# Substitutions in a nanobody against a Planctomycetia carboxypeptidase regulatory-like domain-containing protein

Target sequence: MLAVGCGPKRDPNLPPTAPASGQVMYNGKPIDHGAVTLHPVGEGNPAVGALDENGKFTLSTYSRGDGAVLGPHKVTIDIPPPLDGIAAGEVLRVPRAYTDPATSPLSVEITADGRNDLQLVVEDP

Starting nanobody sequence: QVQLVESGGGLVQAGGSLRLSCAASGFPFFVAIMAWYRQAPGKEREWVAAIFNFDDDTKYADSVKGRFTISRDNAKNTVYLQMNSLKPEDTAVYYCYVLYPGHYWGQGTQVTVSA

The target site combines a strand surface (A35, T37, V48, A50, S60, D78) with loops, including T61–R64 and the proline-rich I79–D84. The nanobody initially covers the strands with CDR1 and CDR3, reaches target R64 with CDR2, and meets the proline-rich loop with Y97 and framework aromatics. Numbering is sequential along each chain, and substitutions always refer to the binder. All structures and binding effects here are computed, not measured.

## 1. F30D+D55E+L99N

F30D+D55E+L99N is predicted to bind much more weakly than the starting design. Originally, binder F30 lies against target Y62 and S63, binder D55 pairs with target R64, and binder L99 covers target G34, A35, D78 and P80. The mutant cannot be placed reliably, but making two hydrophobic contact residues polar is a plausible cause.

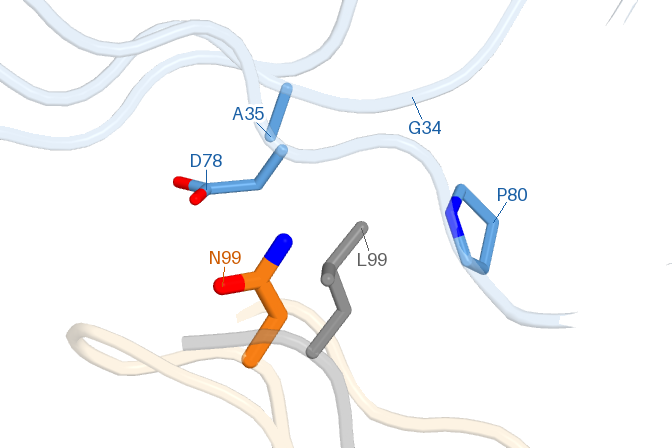
L99N beside target G34, A35, D78 and P80, with the old side chain gray, the new one orange and target residues blue. Only one of the repeated predictions is pictured each time, with dashes for its possible hydrogen bonds; only those that persist from model to model count as bonds in the text.

## 2. D55E+L99V+G102N

D55E+L99V+G102N is expected to reduce affinity sharply relative to the start. No dependable pose emerges. Valine may be too short to replace binder L99, while asparagine adds bulk where binder G102 skims target D78.

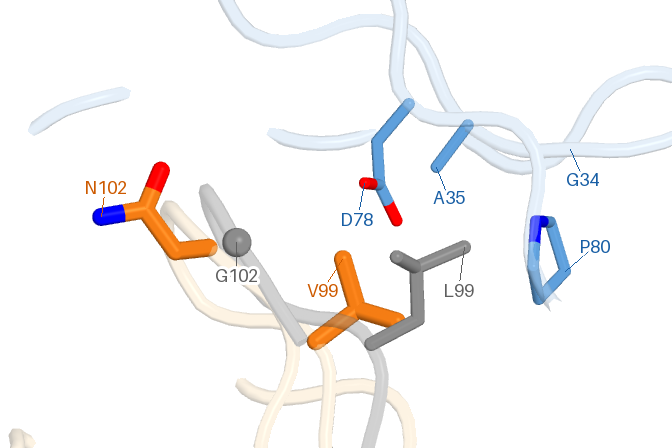
L99V and G102N with target G34, A35, D78 and P80.

## 3. Y97W+L99I

With Y97W+L99I, predicted binding is far weaker than at the start, and the pose is uncertain. Binder Y97 normally rests on target P80 and P81, beside binder L99. Both replacements retain nonpolar bulk, which suggests that shape matters here.

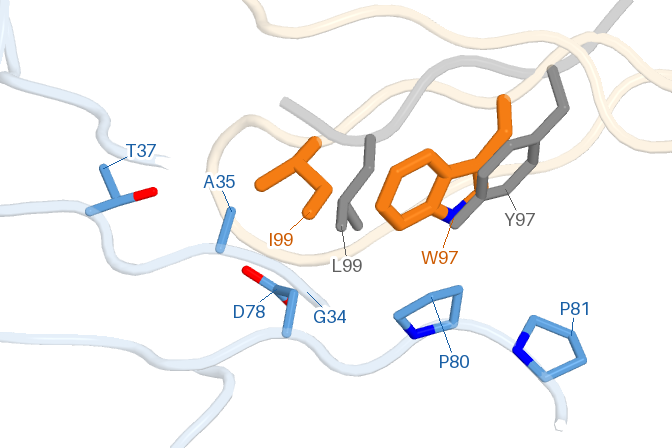
Y97W and L99I with target A35, D78, P80 and P81.

## 4. I33V+P101A

I33V+P101A is predicted to bind more tightly than the start and becomes the best design so far. The shorter binder V33 only grazes target A50, and binder position 101 trades target T37 and H39 for P46. Removing proline may relax CDR3, but the contacts do not explain the gain.

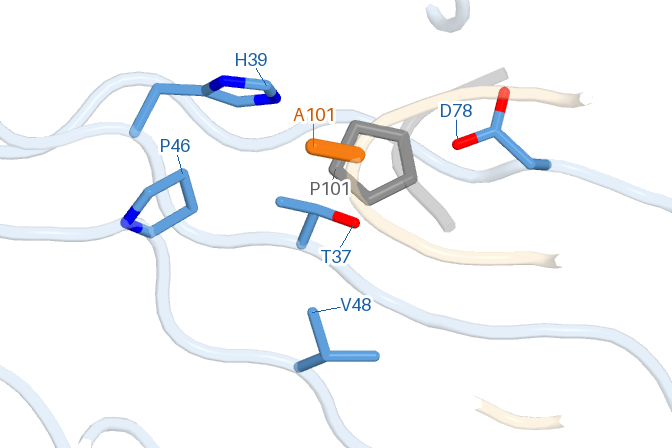
P101A with target T37, H39 and P46.

## 5. P28L+F54P+D57R

Adding P28L+F54P+D57R is expected to enhance affinity greatly, and all three substitutions are carried forward. The pose shifts. Binder P28 only brushed target N45, whereas leucine lies along target S60, T61 and Y62. Binder position 54 leaves target S60, S63 and R64 for D52.

Binder D57 had no lasting contact, but arginine hydrogen-bonds to the backbone of target D32 and L51 and meets E53. A long, positive donor suits this acidic patch, although the individual contributions are not separated.

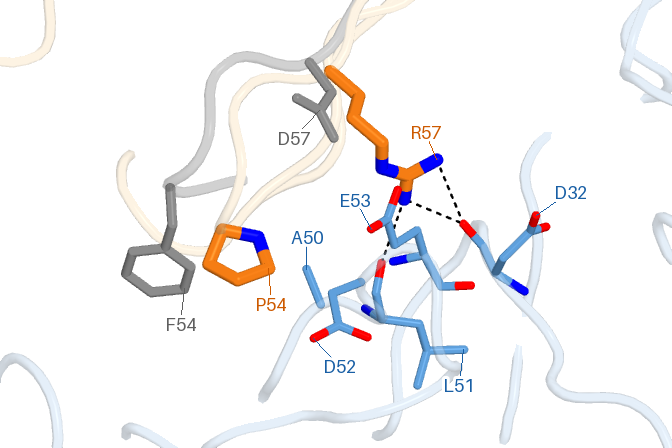
F54P and D57R with target D32, L51, D52 and E53, the old binder superimposed on the new pose.

## 6. Y97F+Y100L

Y97F+Y100L is predicted to bind more weakly than the best design so far, mutant 5. Binder F97 keeps the ring contact with target P80 and P81. Binder L100 only skims target V48, which tyrosine covered, and binder L28 loses target S60–Y62. These losses may matter more than the missing hydroxyl at 97.

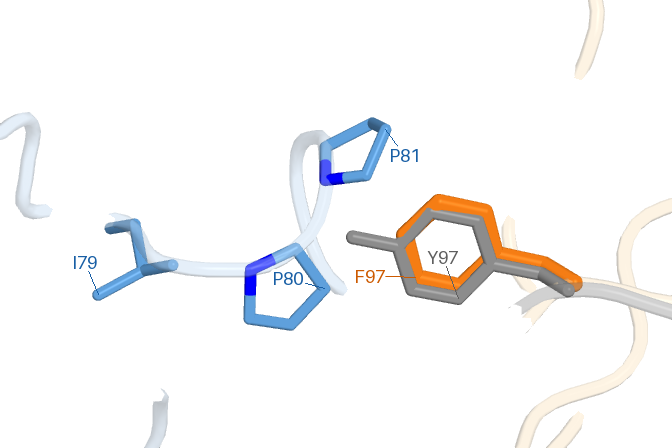
Y97F with target I79, P80 and P81.

## 7. L28K+N53Y+L99N

A large drop in affinity from mutant 5 is expected for L28K+N53Y+L99N. In a shifted pose, binder Y53 gains a backbone hydrogen bond with target A50. However, binder K28 abandons target S60–Y62, and binder N99 retains only faint contact with target A35 and D78. Losing both leucines' packing probably outweighs the new bond.

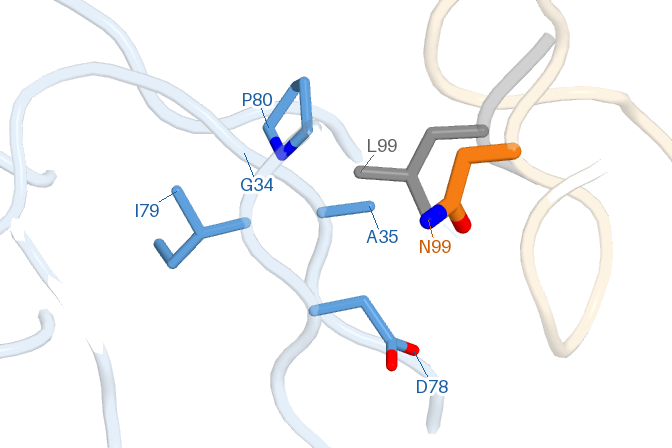
L99N with target G34, A35, D78, I79 and P80.

## 8. F52L+N53D+D55N

F52L+N53D+D55N is predicted to bind more tightly than mutant 5 and replaces it as the best design so far. Binder L52 keeps target H33 but gives up L83, and binder R57 gains target D52. D55N removes a negative charge near target E53, yet N53D introduces another beside it, so relief of repulsion is at most a partial explanation.

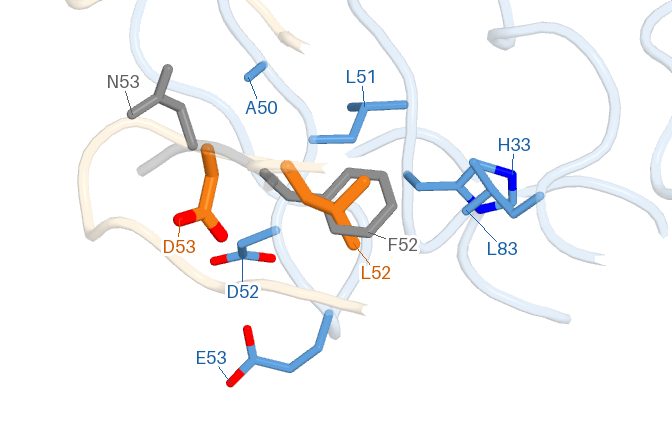
F52L and N53D with target H33, D52, E53 and L83.

## 9. L28P+V33I+Y100F

L28P+V33I+Y100F is expected to reduce affinity relative to mutant 8. Binder I33 sits more fully on target G34 and A50, and binder F100 preserves the contact with target V48. The clearest loss is at binder position 28, where proline merely grazes target T61 in place of leucine's contact along S60–Y62.

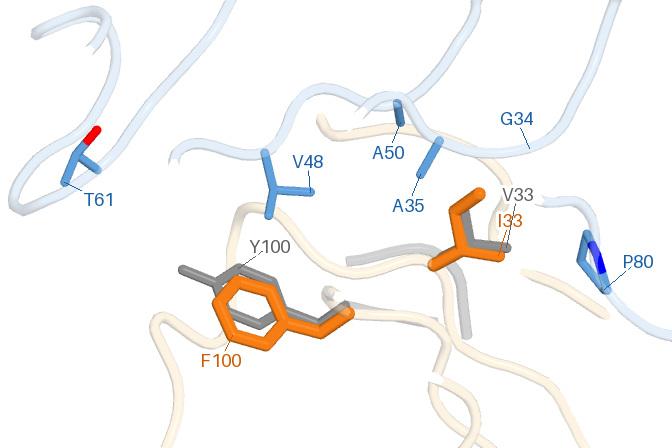
V33I and Y100F with target G34, V48 and A50.

## 10. L28S+F30L+A50K

For L28S+F30L+A50K, predicted binding is much weaker than for mutant 8. Binder S28 exchanges leucine's packing for a hydrogen bond to the target T61 backbone, binder L30 loosens from target R64, and binder K50 finds no steady partner. The pose shifts and binder R57 loses its backbone hydrogen bonds. A new salt bridge between binder D56 and target R64 apparently cannot compensate.

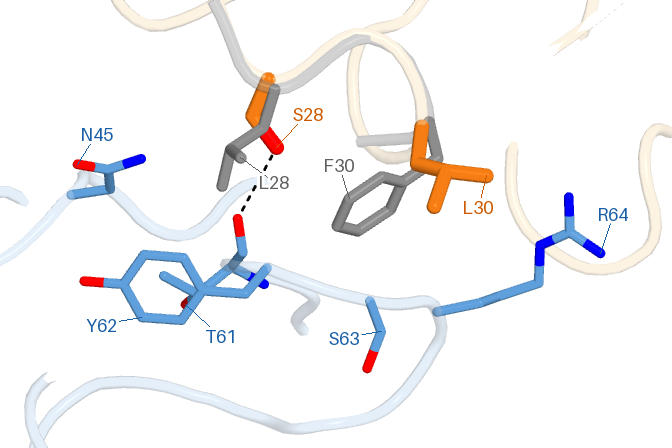
L28S and F30L with target T61–R64, the old binder superimposed on the new pose.

## 11. L99W+A101K

L99W+A101K is predicted to bind far more weakly than mutant 8. Binder W99 trades target A35 for I79, while binder K101 only brushes target T37. The pose moves, breaking the hydrogen bond from binder Y37 to target P81 and pulling binder L28 off target T61 and Y62. Tryptophan may be too large for leucine's place.

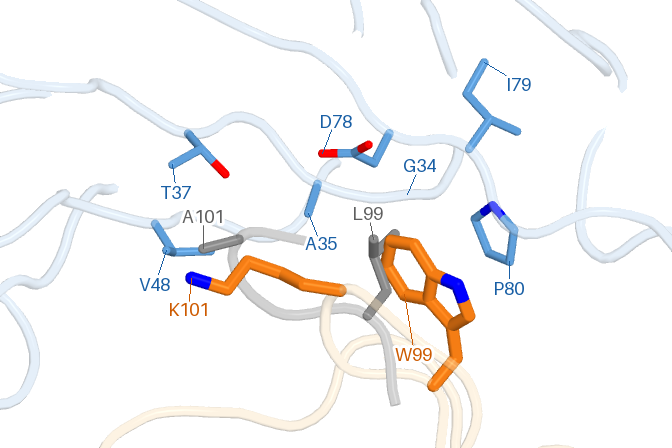
L99W and A101K with target A35, T37 and D78–P80.

## 12. L28P+V31I+D53S

Affinity is expected to fall from that of mutant 8 with L28P+V31I+D53S. Binder I31 extends from target V48 to S60 and T61, and binder S53 removes the like charge near target E53. Both look helpful, which points to binder P28, again withdrawn from target S60 and Y62, as the likely cost.

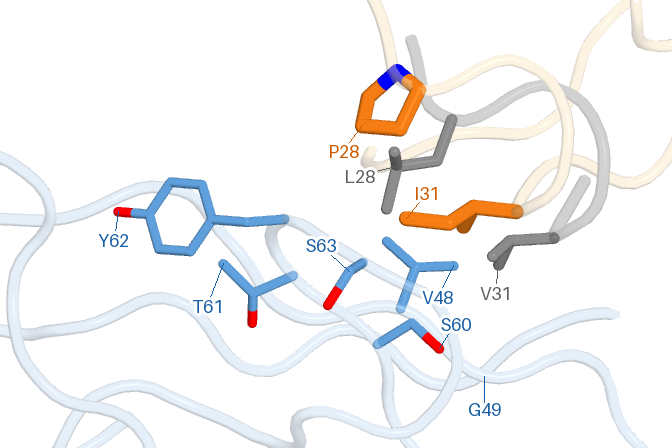
L28P and V31I with target V48 and S60–Y62.

## 13. L52T+P54R+Y97M

L52T+P54R+Y97M is predicted to bind much more weakly than mutant 8. Binder T52 leaves target H33 for A50, and binder R54 reaches target T58. Binder M97 keeps target P80 but loses P81, perhaps because it lacks a flat ring to set against the prolines. The shifted pose also costs binder L28 and R57 some of their contacts.

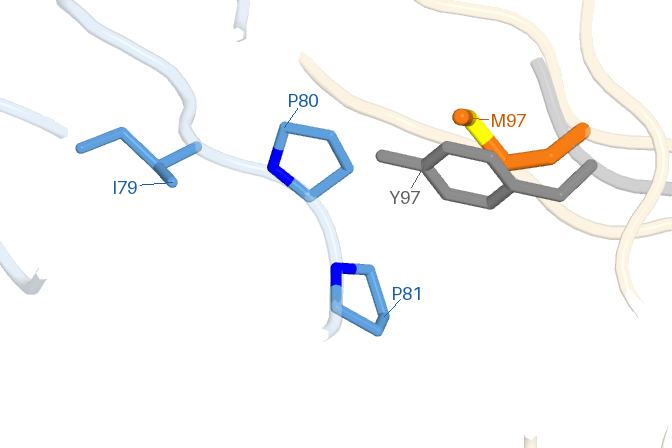
Y97M with target I79, P80 and P81.

## 14. L52R+D53W

L52R+D53W is expected to reduce affinity greatly compared with mutant 8. Binder W53 reaches target T58 and R64. Binder R52 leaves target H33 and hydrogen-bonds to the target L51 backbone, while binder R57 loses its bonds to target D32 and L51. The new arginine seems to displace the existing one from this patch.

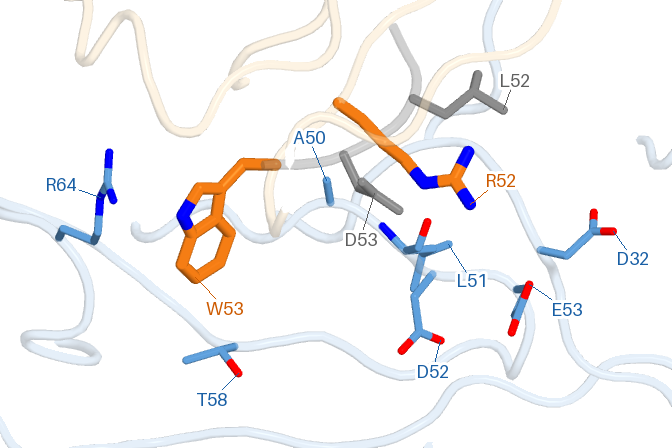
L52R and D53W with target D32, A50–E53, T58 and R64.

## 15. F30G+D53W+Y100K

Much weaker binding than that of mutant 8 is predicted for F30G+D53W+Y100K. Glycine removes the binder ring that lay against target R64, and binder K100 scarcely reaches the nonpolar target V48. Binder W53 offers only a glancing contact with target A50, and binder L28 loses target S60 and T61. The combined loss of packing is the probable cause.

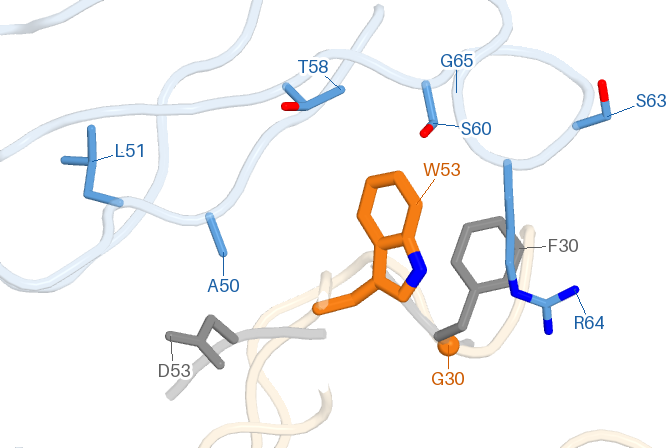
F30G and D53W with target A50, S60, S63 and R64.

## 16. V33I+M34L

V33I+M34L is expected to leave affinity about the same, and mutant 8 is retained. Binder I33 fits more closely against target G34, A50 and P80, while binder position 34 has no lasting target contact with either side chain. This tolerance suggests that V33I is not the main cost in mutant 9.

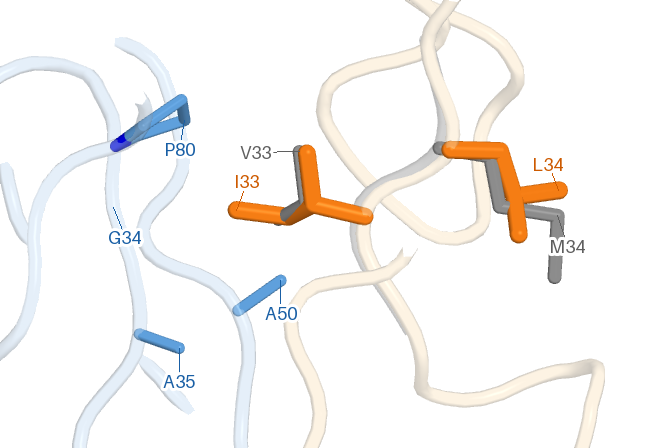
V33I and M34L with target G34, A35, A50 and P80.

## 17. L28T+V31W

L28T+V31W is predicted to bind more weakly than mutant 8. Binder W31 keeps target V48 and adds S60, S63 and R64, but binder T28 makes no lasting contact. The added aromatic surface apparently does not replace leucine's fit along target S60–Y62.

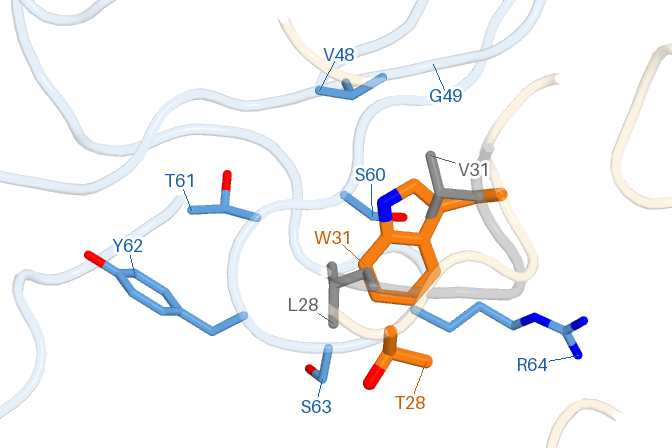
L28T and V31W with target V48 and S60–R64.

## The final design and what the predictions favor

Mutant 8 is the best overall. It carries P28L+I33V+F52L+N53D+F54P+D55N+D57R+P101A, has a confidently modelled interface, and is predicted to bind far more tightly than the start.

Final sequence: QVQLVESGGGLVQAGGSLRLSCAASGFLFFVAVMAWYRQAPGKEREWVAAILDPNDRTKYADSVKGRFTISRDNAKNTVYLQMNSLKPEDTAVYYCYVLYAGHYWGQGTQVTVSA

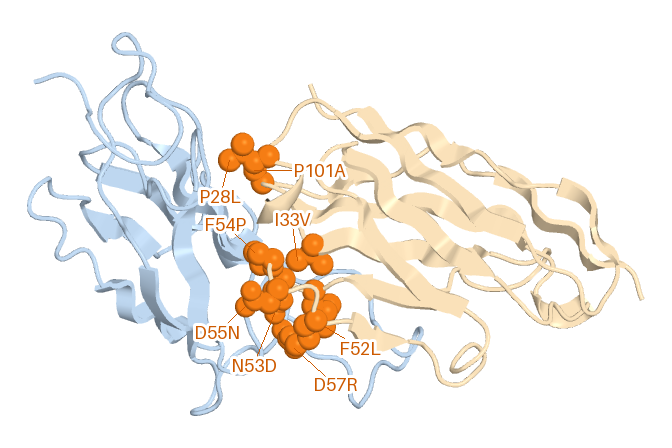
The final complex, with the target pale blue, the binder pale orange and side chains that differ from the start as orange spheres.

The predictions favor leucine at two binder positions: 28, along target S60–Y62, and 99, over target G34, A35, D78 and P80. Every mutant replacing either leucine fares worse, although always with other substitutions present.

At the acidic patch, the predictions favor binder R57, which donates hydrogen bonds to the target D32 and L51 backbone and forms a salt bridge with E53. The target's P80–D84 stretch is served by binder aromatics Y37, W47, Y97 and W105, of which only Y97 is varied. Binder F30 lies against target R64, binder V31 and Y100 cover target V48, and binder H103 hydrogen-bonds to target D78. Binder position 33 appears to accept valine or isoleucine.

The predictions argue against polar or shorter replacements for the leucines at 28 and 99, a differently shaped residue at 99, loss of the aromatic rings at 30, 97 and 100, and a competing arginine at 52. New contacts are not expected to help when they come at the expense of these anchors.